# Binder mutations at the surface of a DinB-like protein

The target is a DinB-like domain-containing protein from Cytophagales.

Target sequence: MKNSLIKQFDLTLDIRNNVLKSLEQEDILFKIPESFNNHILWNAGHLMATHQMLLYSFSGSKERLDADFIKKYAKGTIPEEGVNQNDLVYVKENLIASVNQAKQDYESGYFGAYKSLTTSFGTTLASVEDAVQYIVLHEAMHYGQIKMLEKLLI

Starting binder sequence: HRRYRRLTDAERAEVAAELRAARDGDGRFKLSALIEKAREPGNAERMLRYLEENPSEFAADDIAQIFLAAAVVLGQRRFLEAVAELFR

Predicted starting complex, target first:
């Protein structure tokens, strides 16, 4: 694996570690402030869902996480009502682990031919490597939203 | 840290006006207008600081658009640094 790609996975891991710290504040994770239509737990799950879609689904590869979870947290969804303790446990168990699994899958040649897509940024992702780089930005954006939610709820 | 200090009243008023001007007739942000404003020197950081100083002013979709515009202008390294410093 190239050093530049290793750095990109490490940046995602750094963000995921900070998100995991935010998940320690369990009393606010499912609260939706008046100006929002989602909550901290949804944003953490959305990181995982988008990561699976961009690396696995768009490379023609079987996702490593539960398909129903990925669908529930995909772009355009909103949280179900109330507290979902099972989803919180799933997120805590897989937030870091799913990035490490993606590193292994890249190294082993698991990812197939990439189906190109254009992001909200207007950039084209034409490979798994492009997706790994884009994911860092996407996760930083959602981490920023998690921090905004914390400011509104603490 | 001085680099990520609070906005002055003048800076806040200017950023607020720029954000209002970037909305369409339905009140939604136009991403291209946000990016244009963020390209002004130092303005991507000021827009992020404004957001951090005024969290209740914005809906989630507004926040996402402002972050997206800043990320486009700053690029990966500068955007990550700004988020880490402003939202520690």
């Amino acid at each position: 694996m190239k050093n530049s790609l290793i750095k990109q996975f490490d940046l995602t891991l750094d963000i995921r570690n900070n998100v995991l710290k935010s998940l320690e504040q369990e009393d606010i994770l499912f609260k939706i402030p008046e100006s929002f239509n989602n909550h901290i737990l949804w944003n953490a799950g959305h990181l995982m869902a988008t990561h699976q879609m961009l690396l696995y689904s768009f490379s023609g590869s079987k996702e490593r996480l539960d398909a129903d979870f990925i669908k529930k947290y995909a772009k355009g969804t909103i949280p179900e009502e109330g507290v979902n303790q099972n989803d919180l446990v799933y997120v805590k168990e897989n937030l870091i682990a799913s990035v490490n699994q993606a590193k292994q899958d890249y190294e082993s040649g698991y990812f197939g031919a990439y189906k190109s897509l254009t992001t909200s940024f207007g950039t084209t992702l034409a490979s798994v490597e492009d997706a790994v780089q884009y994911i860092v930005l996407h996760e930083a954006m959602h981490y920023g939203q998690i921090k905004m939610l914390e400011k509104l709820l603490i | 840290h001085r680099r990520y200090r609070r906005l002055t009243d003048a800076e806040r008023a200017e950023v607020a006006a720029e954000l209002r001007a970037a909305r369409d007739g339905d009140g939604r942000f136009k991403l291209s207008a946000l990016i244009e404003k963020a390209r002004e020197p130092g303005n991507a950081e000021r827009m992020l600081r404004y957001l951090e100083e005024n969290p209740s002013e914005f809906a989630a979709d507004d926040i996402a658009q402002i972050f997206l515009a800043a990320a486009v202008v700053l690029g990966q390294r500068r955007f990550l640094e700004a988020v880490a410093e402003l939202f520690r």

All structures and effects on binding described here are computed predictions that have not been tested experimentally.

## Step 1: Glu52 to Ala

Mutating the binder's Glu52 to Ala is expected to hurt badly. From helix 3, the glutamate lies against the target's Lys151 and forms a salt bridge with it. Alanine has neither the reach nor the charge, and only grazes Lys151 and nearby Met148. The binder's Leu51 also loses contact with target Met148, so removing the charge pair probably loosens the surrounding packing too. The starting sequence remains the working design.

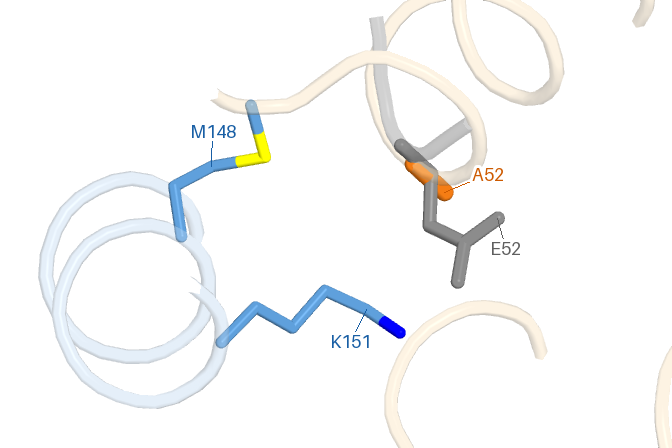
Glu52 to Ala beside target Met148 and Lys151, with the old side chain in gray, the new one in orange and target residues in blue. In every panel, a dashed line is a polar contact in that particular model; the text follows the consensus of the predictions, so the two can differ.

## Step 2: Ile63 to Val

Shortening Ile63 to Val in the binder's helix 4 is expected to hurt. Isoleucine touches both Phe36, in a target loop, and Met148, in a target helix. Valine is one carbon smaller and keeps only Met148, which suggests it is too short to span this hydrophobic patch. A new backbone hydrogen bond from binder Ala60 to target Gln145 appears not to compensate, and Ile63 stays.

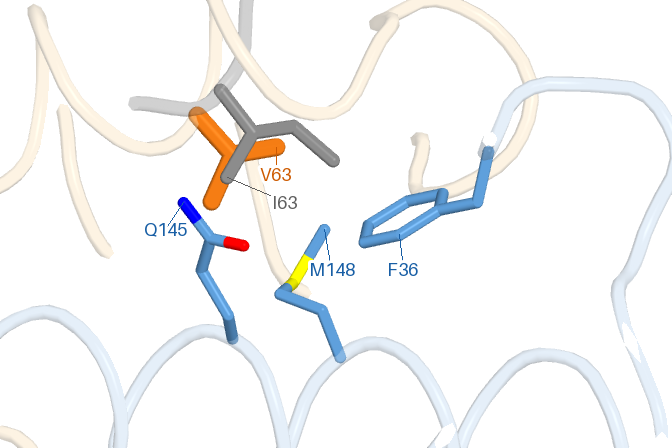
Ile63 to Val, shown with target Phe36, Gln145 and Met148.

## Step 3: Glu52 to Lys

Reversing the charge at binder position 52, from Glu to Lys, is expected to hurt severely. The model cannot place this variant reliably, so there are no new contacts to interpret. A likely cause is that the salt bridge with target Lys151 gives way to a meeting of like charges. The working design keeps its glutamate.

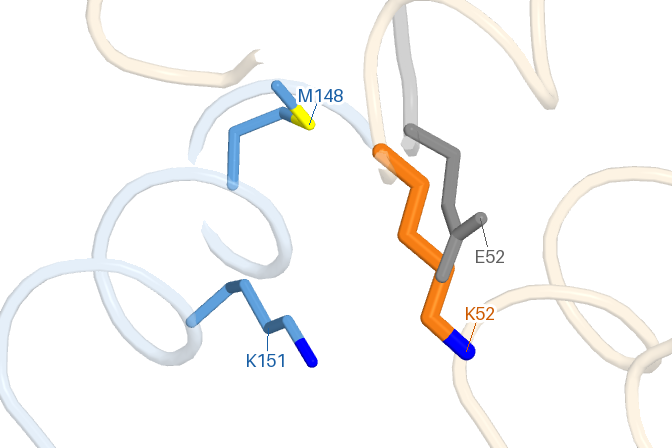
Glu52 to Lys near target Met148 and Lys151.

## Step 4: Phe67 to Leu

Changing the binder's Phe67 to Leu is expected to make little difference. The ring extends from helix 4 over the target's Met141, Gly144 and Gln145, and leucine still covers Met141 and Gly144. Glycine has no side chain, so it leaves room on the target helix that either bulky hydrophobic residue can plausibly occupy. With no clear gain, Phe67 is retained.

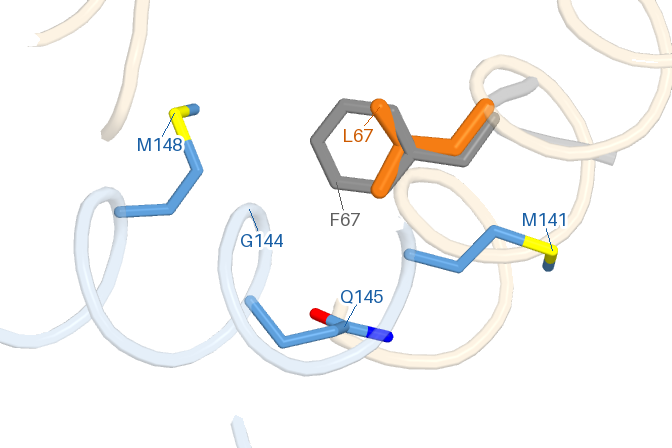
Phe67 to Leu among target Met141, Gly144, Gln145 and Met148.

## Step 5: Gln76 to His

Replacing Gln76 with His in the binder's helix 5 is expected to help. Glutamine hydrogen bonds to the target's Gln8 and the backbone of Gln133, and rests against Val136 and Leu137. Histidine takes different partners, lying against target Leu11 and Ile15 and hydrogen bonding to Asp14.

Its ring offers both a flat surface for nonpolar neighbors and an NH for a carboxylate, which may explain the gain. Contacts shift elsewhere too: binder Ala64 picks up target Met141, while binder Phe67 and Phe79 lose it. The His76 variant becomes the working design.

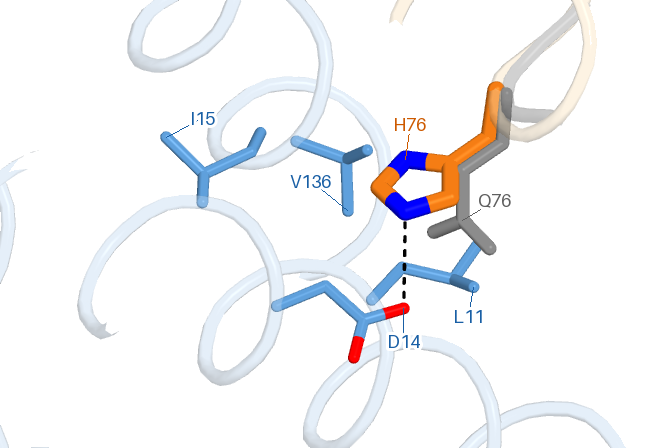
Gln76 to His with target Leu11, Asp14, Ile15 and Val136, the old binder laid onto the new pose.

## Step 6: Phe87 to Lys

A large loss is expected from Phe87 to Lys, which should hurt binding at the binder's C-terminal end. The phenylalanine on helix 5 sits against the target's Lys147 and Met148, whereas lysine finds no lasting partner. Although target Lys147 is charged at its tip, its hydrocarbon stem can support an aromatic ring. The mutation probably sacrifices that packing while bringing positive charges together, and it is dropped.

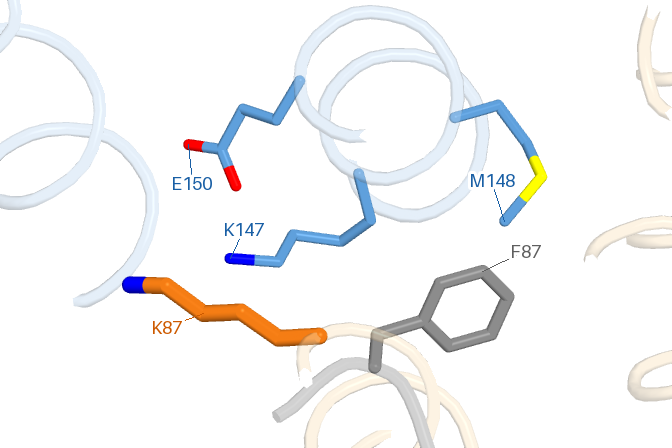
Phe87 to Lys, shown with target Lys147, Met148 and Glu150.

## Step 7: His76 to Glu

With the binder's His76 changed to Glu, the expected effect is to hurt binding. The contacts with target Leu11 and Ile15 disappear, along with the hydrogen bond to Asp14. Glutamate instead lies against Val136 and Leu137, as the original glutamine did. It lacks a ring and would be repelled by Asp14, so it seems poorly suited to the site histidine uses. His76 is carried forward.

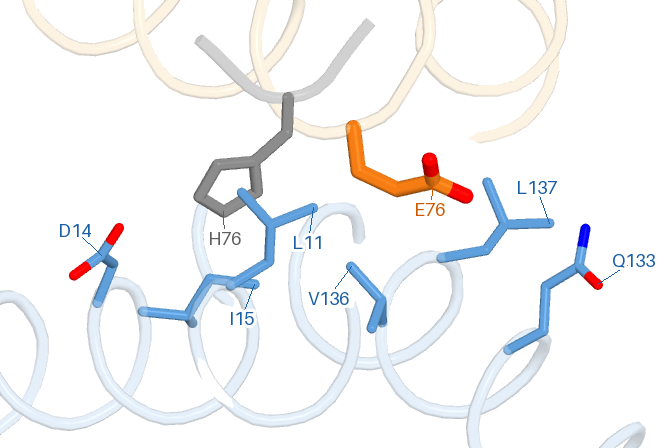
His76 to Glu amid target Leu11, Asp14, Ile15, Gln133, Val136 and Leu137.

## Step 8: Leu68 to Val

Leu68 to Val, in the binder's helix 4, is expected to hurt a great deal. In the working design, leucine reaches the target's Phe121, Leu137 and Met141. Valine keeps Phe121 and Met141 but misses Leu137, which binder Val72 also stops touching. The shorter side chain likely underfills this hydrophobic cluster, and its branching next to the backbone is less favorable in a helix. Leucine stays.

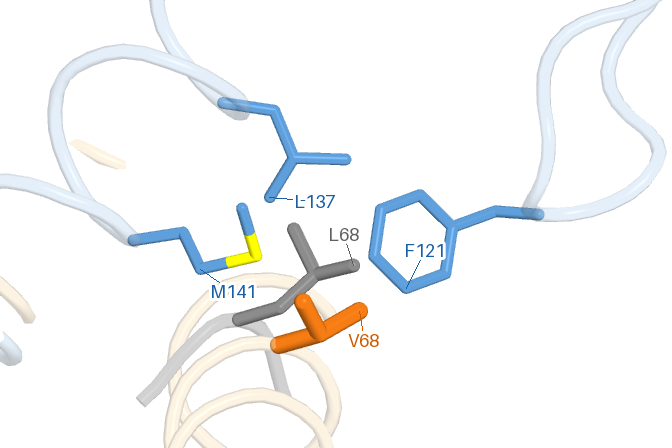
Leu68 to Val against target Phe121, Leu137 and Met141.

## Step 9: Leu80 to Glu

Putting Glu in place of the binder's Leu80 is expected to hurt heavily. Leucine leans from helix 5 onto the target's Tyr143, while the glutamate variant yields no trustworthy binding arrangement. Burying a carboxylate here would presumably cost hydration, and target Asp14 nearby could add repulsion. The working design is unchanged.

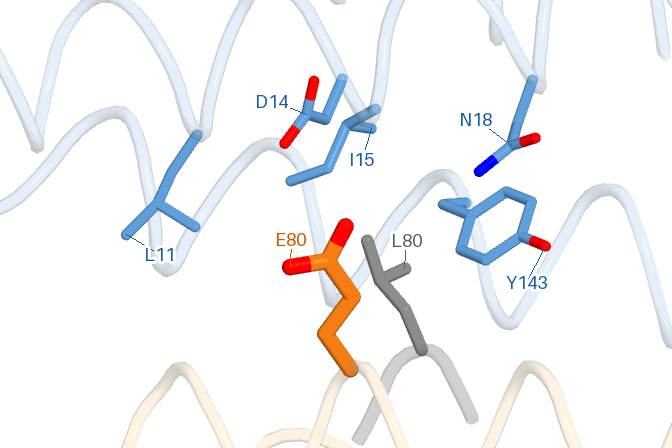
Leu80 to Glu, shown with target Leu11, Asp14, Ile15, Asn18 and Tyr143.

## Step 10: Val83 to Ile

Enlarging the binder's Val83 to Ile is expected to hurt. Both side chains project from helix 5 onto the target's Tyr143 and Lys147, so the extra carbon finds no new partner. Farther away, binder Leu80 gains target Ile15, but binder Ala64 and Leu68 lose target Gln145 and Met141, respectively. The added bulk may nudge the binder out of its fit, though the local contacts do not establish this. Val83 remains.

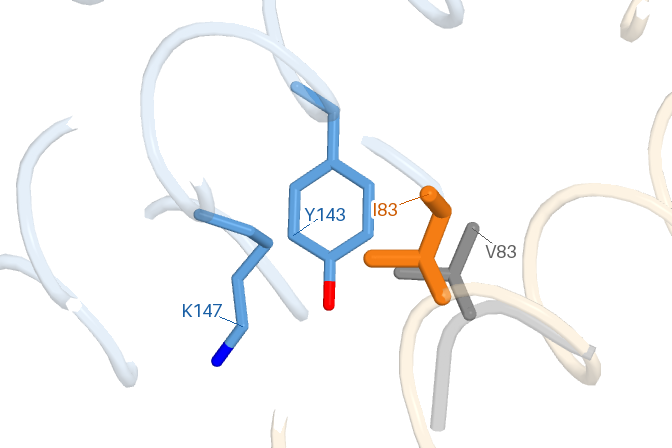
Val83 to Ile beside target Tyr143 and Lys147.

## Step 11: Val83 to Glu

Binder Val83 to Glu is expected to hurt sharply. A glutamate might look like a partner for target Lys147, but the model settles on no dependable complex. Together with the isoleucine result, this suggests that the space by target Tyr143 and Lys147 suits a compact nonpolar group. The mutation is set aside.

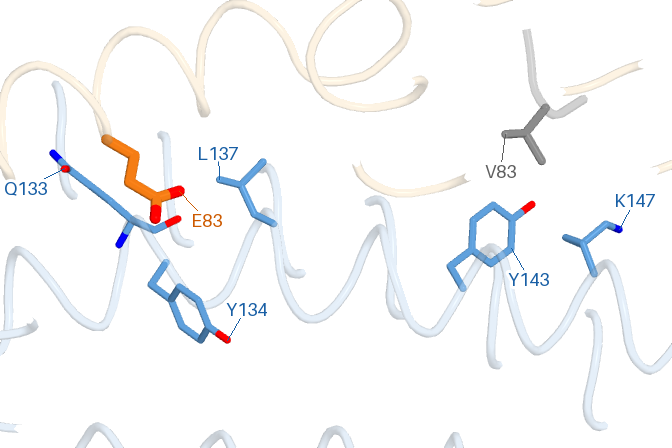
Val83 to Glu with target Gln133, Tyr134, Leu137, Tyr143 and Lys147, the variant laid onto the earlier design's pose.

## Step 12: Ala64 to Ser

Adding a hydroxyl through Ala64 to Ser, on the binder's helix 4, is expected to hurt greatly. Alanine fits against the target's Met141 and Gln145. Serine keeps the Met141 contact and hydrogen bonds to Gln145, so the contacts alone do not explain the loss. The new bond may fail to repay the cost of stripping water from the hydroxyl, and serine also favors helices less than alanine does. Ala64 is kept.

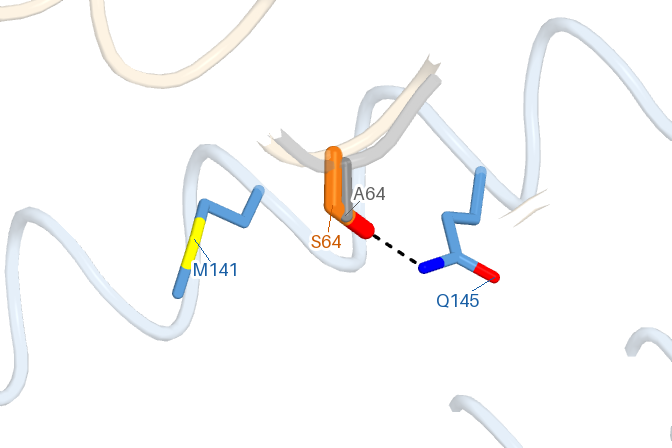
Ala64 to Ser next to target Met141 and Gln145.

## Step 13: Glu52 to Pro

Proline in place of the binder's Glu52 is expected to hurt substantially. Like alanine, it gives up the salt bridge and merely brushes the target's Met148 and Lys151. It also lacks the backbone NH used in helical hydrogen bonding and could distort helix 3. Still, all the replacements tried here remove the negative charge, making the lost pairing with Lys151 the simplest shared explanation. Glu52 stays in place.

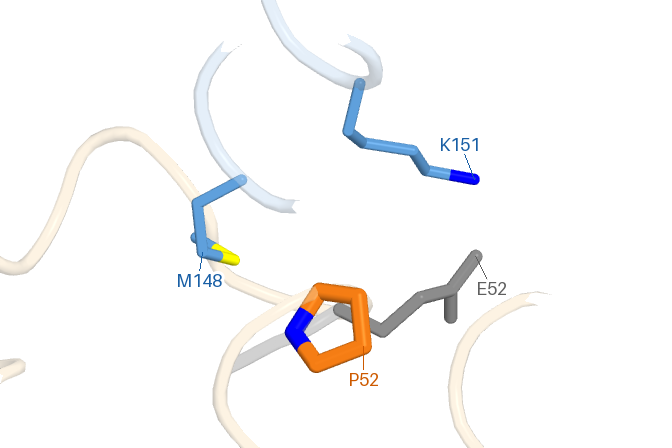
Glu52 to Pro near target Met148 and Lys151.

## Step 14: Leu51 to Phe

Swapping the binder's Leu51 for Phe is expected to hurt by a wide margin. Leucine on helix 3 touches the target's Met148, but with phenylalanine the binder's placement becomes too uncertain to assign contacts. The rigid ring might crowd the interface or disturb the binder's own helix packing. The working design retains Leu51.

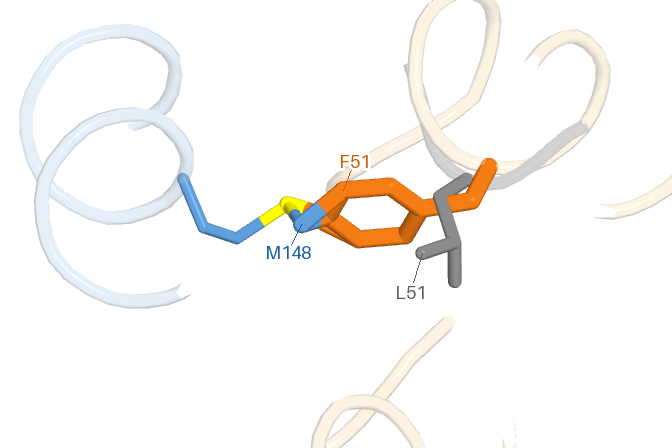
Leu51 to Phe, shown with target Met148.

## Step 15: Ile63 to Leu

Exchanging the binder's Ile63 for Leu is expected to help. Both residues touch the target's Phe36 and Met148, so any benefit is subtler than a new partner. Leucine retains the bulk that valine lacked but branches farther from the backbone, which may suit both this patch and helix 4 better.

Meanwhile, binder Phe67 regains target Met141 and binder Leu80 reaches target Ile15, although some contacts are lost, including that of binder Leu51 with target Met148. Leu63 joins His76 in the working design.

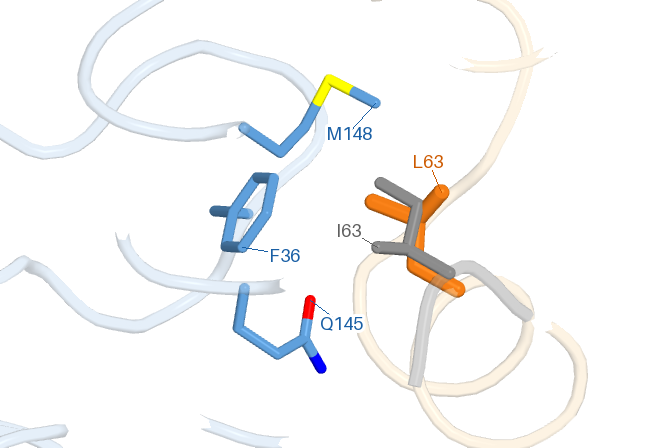
Ile63 to Leu with target Phe36, Gln145 and Met148.

## The resulting design

The best design overall carries Gln76 to His and Ile63 to Leu. It is predicted to bind far better than the starting sequence, and its interface is modeled with confidence.

Final binder sequence: HRRYRRLTDAERAEVAAELRAARDGDGRFKLSALIEKAREPGNAERMLRYLEENPSEFAADDLAQIFLAAAVVLGHRRFLEAVAELFR

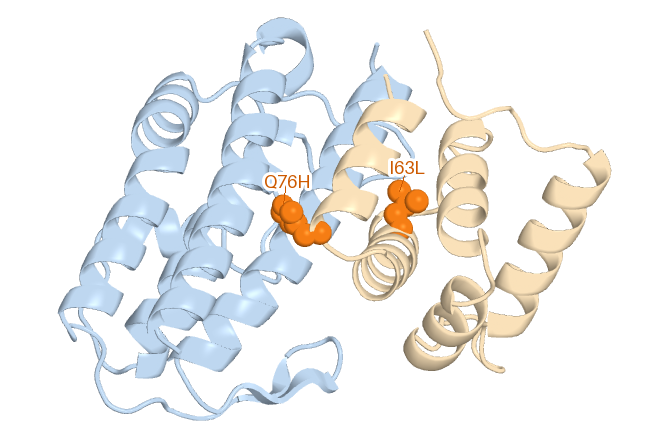
The whole final complex, with the target in pale blue, the binder in pale orange and the side chains that differ from the start as orange spheres.

## What this target wants from a binder

The predictions favor a largely hydrophobic face on binder helices 4 and 5, with side chains sized to their sites. On helix 4, that means Leu63 against target Phe36 and Met148, a small Ala64 against Met141, and Leu68 reaching Phe121, Leu137 and Met141. Binder position 67, over target Gly144, accepts either Phe or Leu.

On helix 5, they favor Leu80 against target Ile15 and Tyr143, a compact Val83 against Tyr143 and Lys147, and Phe87 against Lys147 and Met148. Specific polar pairings flank this hydrophobic face: binder Glu52 forms a salt bridge with target Lys151, and binder His76 hydrogen bonds to target Asp14 while covering Leu11 and Ile15.

The changes to avoid in the binder, according to these models, are losing the acid at 52, placing an acid at 76, and introducing charged residues like those tried at 80, 83 and 87. Shrinking 63 or 68 to Val is also disfavored, as are a larger residue at 51 or 83 and a hydroxyl at 64, even one that makes a hydrogen bond.